A minibinder for a halobacterial Roadblock/LC7 family protein

The target is a Roadblock/LC7 family protein from Halobacteria, possibly a single domain of it: MSGKLYRTDLDDELATGIVSAARTSLGDTLRSVLYFTPSAFDILYLRQDLYGSTADARDAKAQLVEFEQAGFSEVPVRTAVARRERNSDIGDYEFTVRFHENGFVVRVLQRDIGVLLTIGSMDVNAFEDAAIAIQRLLRGE

The starting design is a 67-residue minibinder: MILVYEKRIGENRLIIYYDPVEEEYEAYVYVDHQGGYKGVEFIPPKLDDKNFKLVMQFFKRRIKRYQ

Predicted complex (target, then binder):
């Protein structure tokens, strides 16, 4: 990316760390890494698919991001409901895993930033380390 | 939201709801860690045997991870 301007104001060190964490854990099963805010997104990593142009890939990812941006308002509500159903303090939201027929979409949200991982494996144990590492990076840990 | 499944192993919980408005399932994996709960949310499009086994497998592995 050297010299690349991000639409989300992401800095290059954070971008590199996110992609490194995802690729270390997921290897060839990783299809994409997106970084997004309520109003914008950047493609940090894209394994080239056989279909469509770069513009088509960005259009498809924009649709995915628009769908997943709902999490910024939805997750706090679900967390509050879960805490009300228990009579004790509970931990914070970590991440969301959306199933597809041949893979997963993992959404990590922290405040007003999010990361989406698109994964082409049905191995449910493959994404946890990446999601946790990315969560820590977004928290500035 | 309709409760369709709940399993508790010690202080850890797997809770699955069906949302009839969105026509989708929501599964919550809560694991006790450091005096609080860490929560992972799963959204399978259907709750067939394959998807249920995947969520259960993650739940059990996460319990072992934080033992």

The binder's fourth strand pairs through backbone hydrogen bonds with the target segment from G91 to F99. On one side, the binder's helix lies against target F99, V124, F127 and E128. On the other, its sheet faces the target helix carrying R78, A82 and R86. All structures and binding outcomes here come from computation, and none is measured. Each variant makes one swap in the current lead, the best design so far.

The first variant is P44→Y, in the loop after the fourth strand, where proline rests against target F99. Swapping in tyrosine is predicted to leave an about equally good binder. The new ring also meets F99, apparently trading one contact for its equivalent. The starting design remains the current lead.

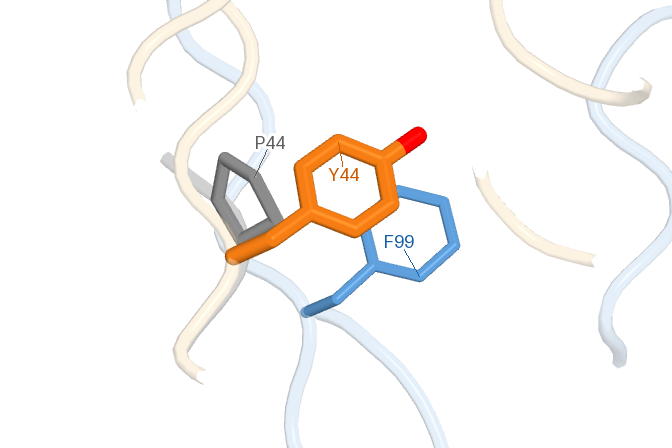
P44→Y beside target F99, with the old side chain in gray, the new one in orange and the target in blue. Throughout, dashed lines are the polar contacts of just the one model drawn; the text goes by what most predictions agree on, which may be fewer bonds.

Y17→R changes a second-strand tyrosine that only grazes target E85. For predicted binding, the swap is neutral, and it is not kept. Arginine forms a salt bridge with E85, but such pairs often gain little over their interactions with water, which may be the case here.

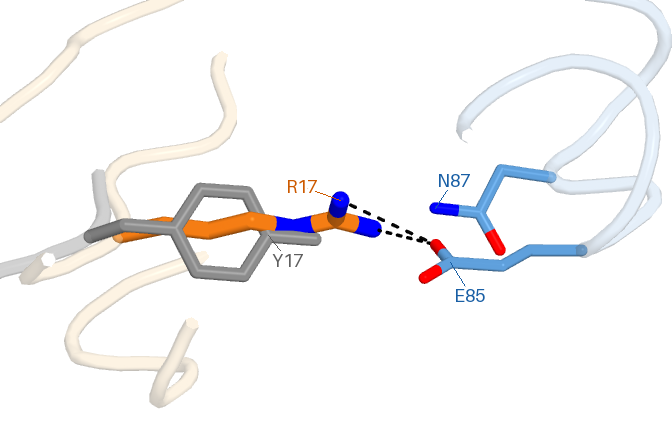
Y17→R with target E85 and N87.

V55→L lengthens a side chain of the binder's helix that touches target F99. With it applied, binding is expected to be enhanced, and this variant becomes the current lead. Leucine still meets F99 and gains no new partner. Its longer reach may fit the ring better, though the contacts alone do not explain the gain.

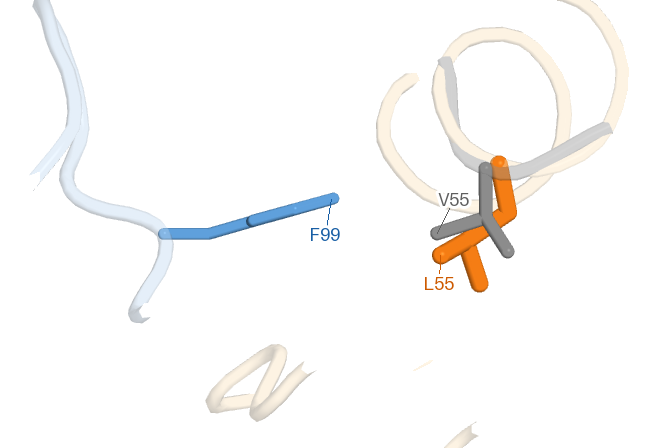
V55→L with target F99.

N51→S shortens another helix residue lying against target F99. The swap makes predicted binding weaker, so asparagine stays. Serine keeps the contact, but the smaller side chain probably covers less of the ring.

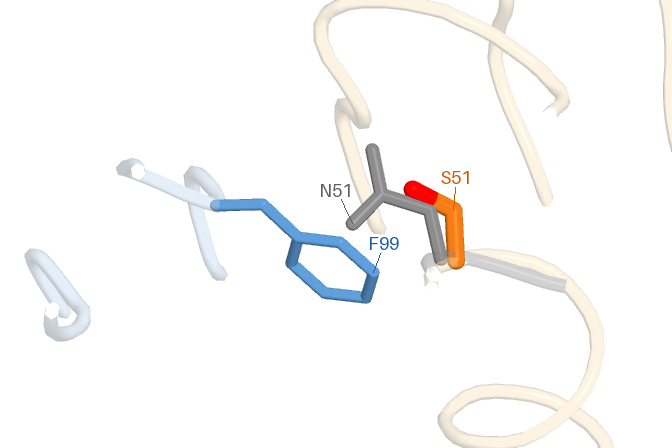
N51→S with target F99.

Q57→F replaces a helix glutamine at the fringe of target V124 and N125. The model suggests that this leaves affinity about where it was. Phenylalanine settles against V124, a contact perhaps too peripheral to matter, and the current lead stands.

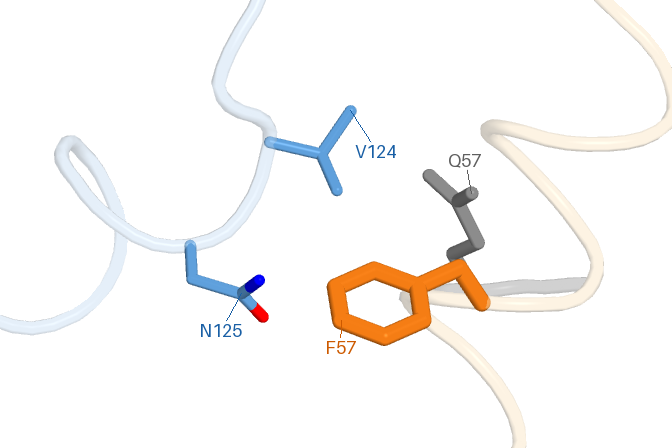
Q57→F with target V124 and N125.

F42→W enlarges the fourth-strand ring that sits against target V97 and F99. Swapping in tryptophan is predicted to give a much weaker binder, so phenylalanine stays. The indole keeps both partners and also touches target F104, V124 and F127. A longer list of neighbors need not mean a better fit, and the larger ring may crowd a space sized for phenylalanine.

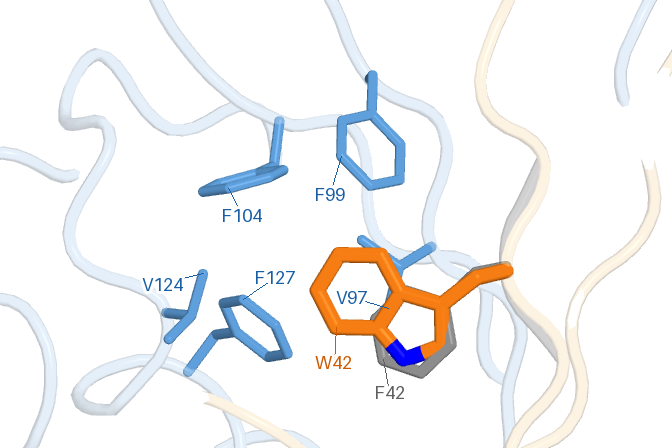
F42→W among target V97, F99, F104, V124 and F127.

Q57→M puts a flexible nonpolar chain in place of the glutamine that skims target V124 and N125. For computed binding, it is neutral and is set aside. Methionine reaches V124 as phenylalanine does, which suggests that extra packing at this edge is worth little.

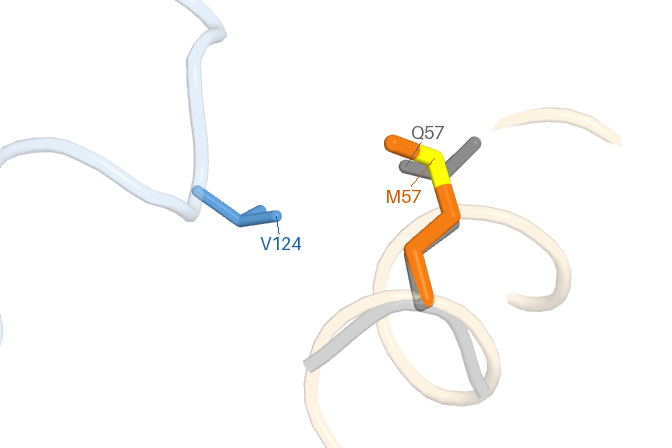
Q57→M with target V124.

P45→L changes a binder loop proline that leans on target F99. With leucine in place, modelled binding is maintained, and the current lead is unchanged. Leucine only brushes target F99, H100 and E101, while binder R61 gains a hydrogen bond to target N125. These small shifts may offset each other.

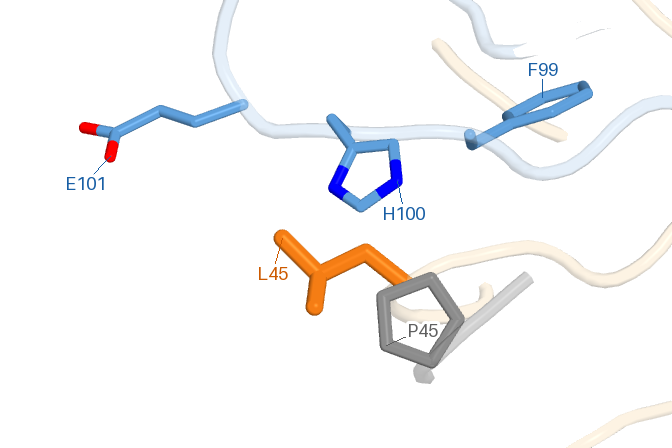
P45→L with target F99, H100 and E101.

L54→D puts an acid in the binder's helix, where leucine contacts target F99 and V124. This makes predicted binding far weaker, and leucine stays. No reliable bound structure emerges, so there are no new contacts to read. The likely cause is that a carboxylate must shed water to approach this nonpolar patch and gets little in return.

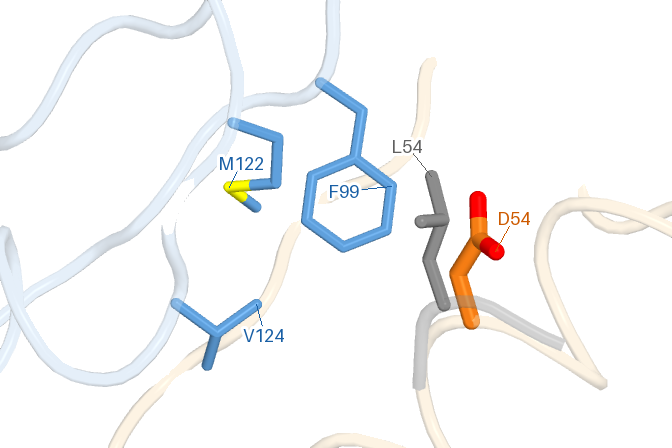
L54→D with target F99, M122 and V124.

F42→R replaces the fourth-strand ring against target V97 and F99 with a long, positive side chain. The model suggests that affinity ends up far lower, and the swap is dropped. Here too the binder cannot be placed with confidence. Arginine probably sacrifices aromatic packing while bringing charge into a hydrophobic site. Taken with tryptophan, it implies that both shape and chemistry matter here.

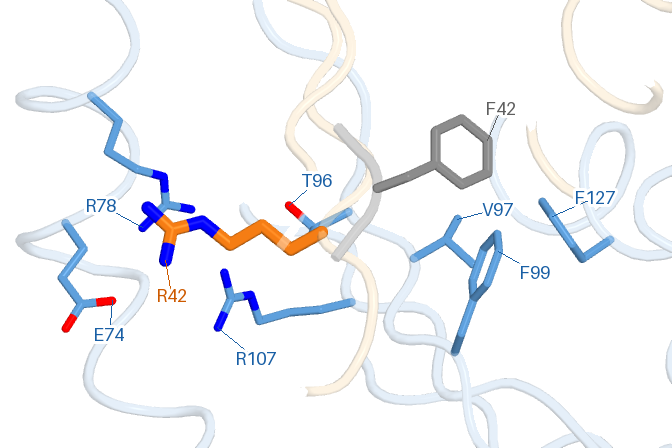
F42→R, overlaid on the earlier design's pose, with nearby target residues including V97, F99, R107 and F127.

M1→Y alters the binder's first residue, which makes glancing contact with target R86. Swapping in tyrosine is expected to leave binding about as good as before, so methionine stays. The ring merely skims target R78, apparently exchanging one marginal contact for another.

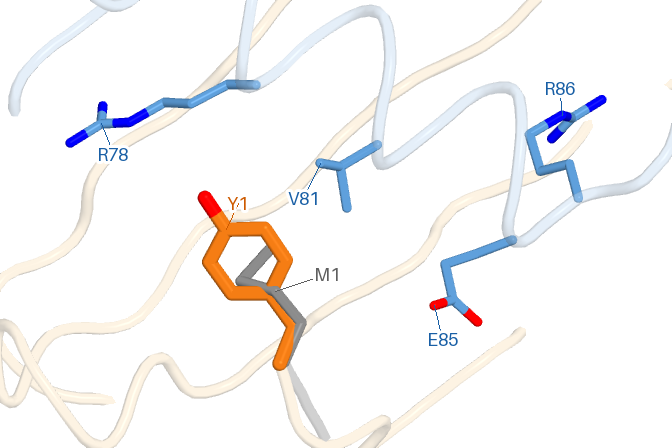
M1→Y with target R78, V81, E85 and R86.

E26→V replaces a third-strand glutamate that forms a salt bridge with target R78. For predicted binding, the swap is beneficial, and it joins L55 in the current lead. Valine lies against R78, binder E24 takes over the salt bridge, and binder M1 settles onto target R78 and V81. Arginine has a nonpolar stem as well as a charged tip, and this arrangement plausibly serves both.

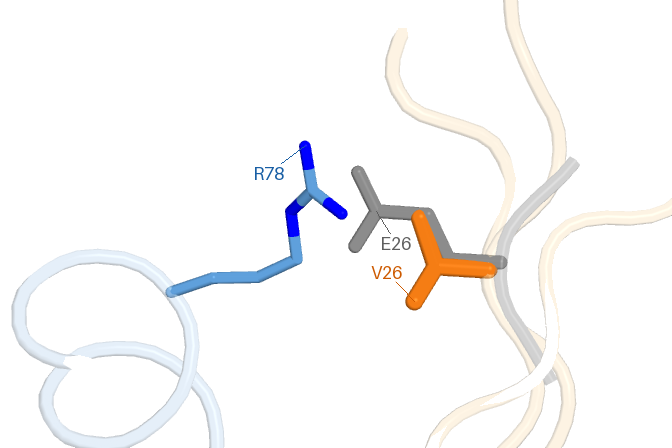
E26→V with target R78.

I43→S changes a fourth-strand isoleucine whose side chain contacts target T96 and R98 and whose backbone pairs with V97 and F99. With serine there, computed binding is sharply reduced, and isoleucine stays. Serine keeps the R98 contact and the V97 bond but loses those with T96 and F99. Binder M1 also leaves target R78 and V81, and binder E24 loses its bridge to R78. A branched hydrophobic residue favors strand geometry, so removing it probably loosens the pairing.

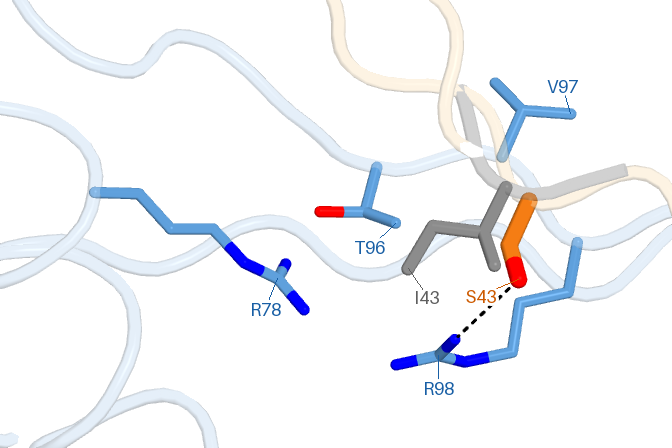
I43→S with target R78, T96, V97 and R98.

G39→Y adds a large side chain to the fourth strand, where glycine offers only backbone hydrogen bonds to target D92 and E94. The swap makes modelled binding stronger and is carried forward. Tyrosine preserves those bonds, hydrogen-bonds to target T79, and nestles against T79 and the target loop from I90 to Y93. It seems to fill space that glycine leaves empty, outweighing the loss of binder Y37's contact with I90.

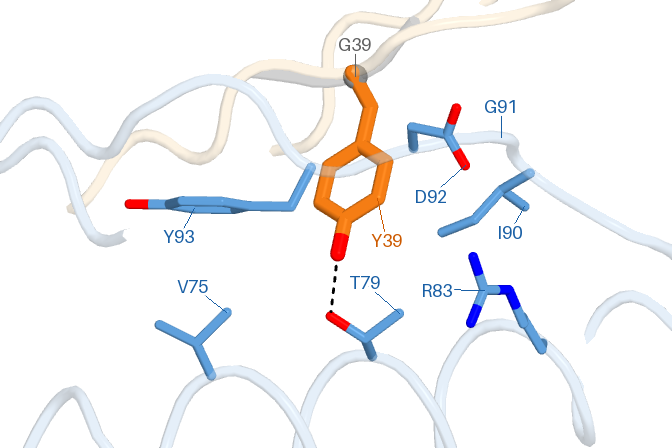
G39→Y with nearby target residues including T79, I90, G91, D92 and Y93.

Y30→I replaces a third-strand tyrosine that hydrogen-bonds to target R86 and touches target I90. The model suggests that this leaves affinity higher than before, and the variant becomes the current lead. Isoleucine keeps the I90 contact without the R86 bond, while binder R13 gains a hydrogen bond to the backbone of target D89. A compact, strand-favoring residue may fit better now that binder Y39 also meets I90.

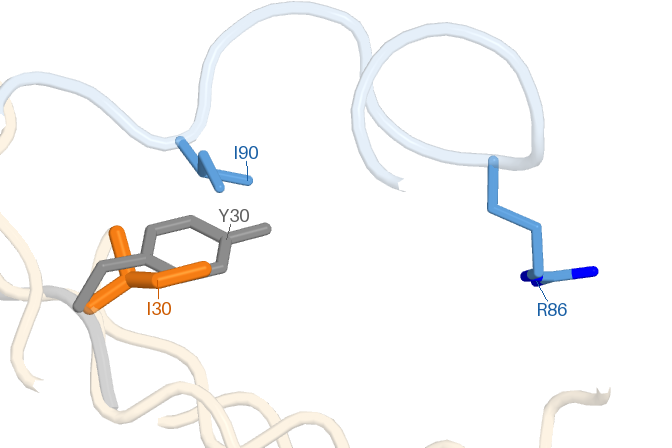
Y30→I with target R86 and I90.

I2→S places a small polar residue in the binder's first strand, where isoleucine has no lasting contact with the target. Swapping in serine is predicted to give an equally good binder, and it is not adopted. Serine does not engage the target either, which probably explains the indifference.

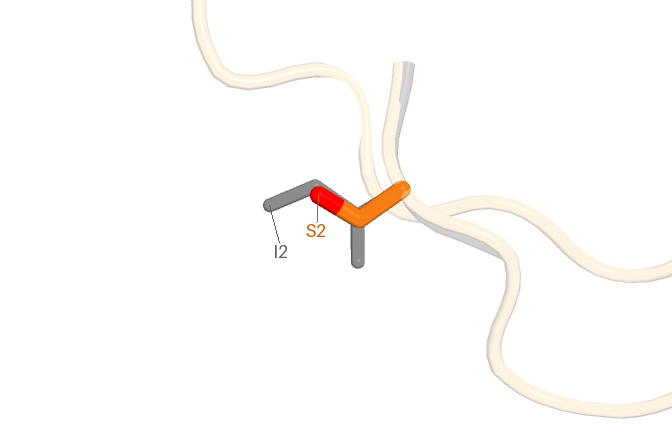
I2→S, with no target residue near enough to draw.

I2→K gives the same noncontacting position a positive charge. For modelled binding, this is neutral, and isoleucine stays. Lysine finds no steady partner, consistent with a position outside the interface.

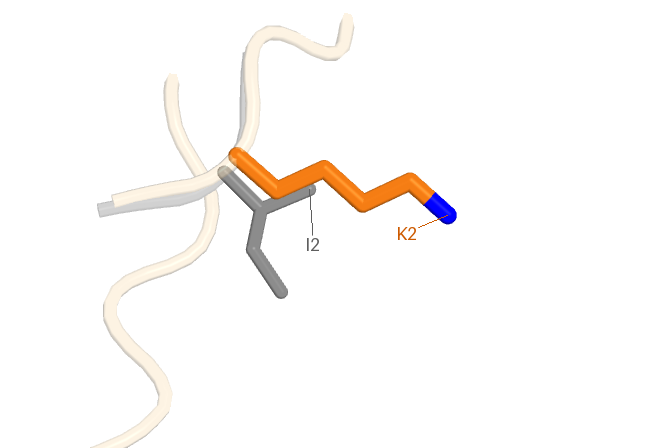
I2→K, with no target residue within drawing range.

Y28→M replaces a third-strand ring lying across target R78, A82 and I90. With it applied, binding is expected to hold about level, and the current lead keeps tyrosine. Methionine retains R78 and A82 but loses I90, while binder E41 gains contact with target Y93. A flexible nonpolar chain seems able to do much of the ring's work.

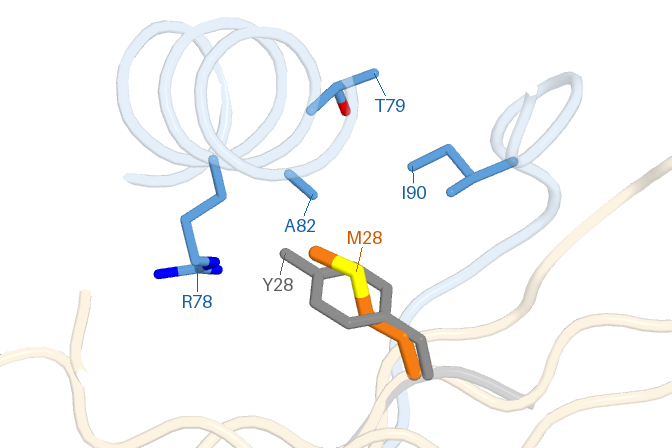
Y28→M with target R78, T79, A82 and I90.

The best design overall combines E26→V, Y30→I, G39→Y and V55→L, and is predicted to bind far better than the start, with a confidently modelled interface: MILVYEKRIGENRLIIYYDPVEEEYVAYVIVDHQGGYKYVEFIPPKLDDKNFKLLMQFFKRRIKRYQ

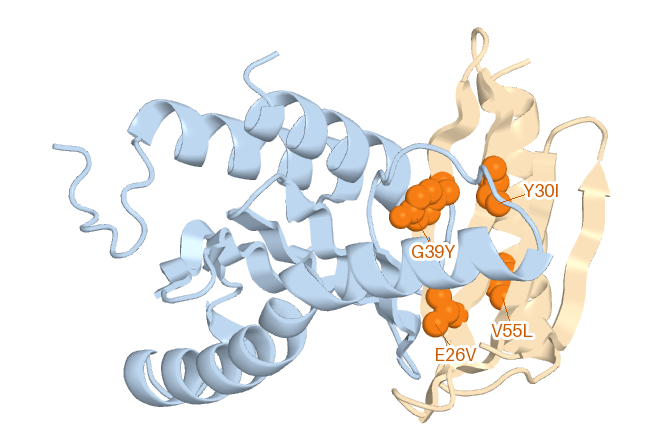
The final complex, with the target in pale blue, the binder in pale orange and the side chains that differ from the start as orange spheres.

The predictions favor a binder built around a strand, here residues 37 to 43, that pairs with the target's backbone from D92 to F99. Along it, they prefer tyrosine to glycine at 39, reaching target T79 and the I90 loop, with phenylalanine at 42 against target V97 and F99 and isoleucine at 43 over target T96 and R98. They also favor close cover of target F99 from the binder's helix, with leucines at 54 and 55 and asparagine rather than serine at 51.

On the sheet, the predictions favor compact, branched hydrophobic residues at binder 26 and 30, against target R78 and I90, while tyrosine and methionine both serve at 28. Complementary charges surround this packing, with binder D19, E24 and E41 meeting target R78 and binder R61, R62 and R65 meeting target E128, although no variant tests these residues directly. The swaps tried at binder 1, 2, 17, 44, 45 and 57 make little predicted difference. The changes to avoid are those with the largest predicted losses: a charged residue in the hydrophobic contacts at 42 or 54, a larger ring at 42, and a small polar residue at 43.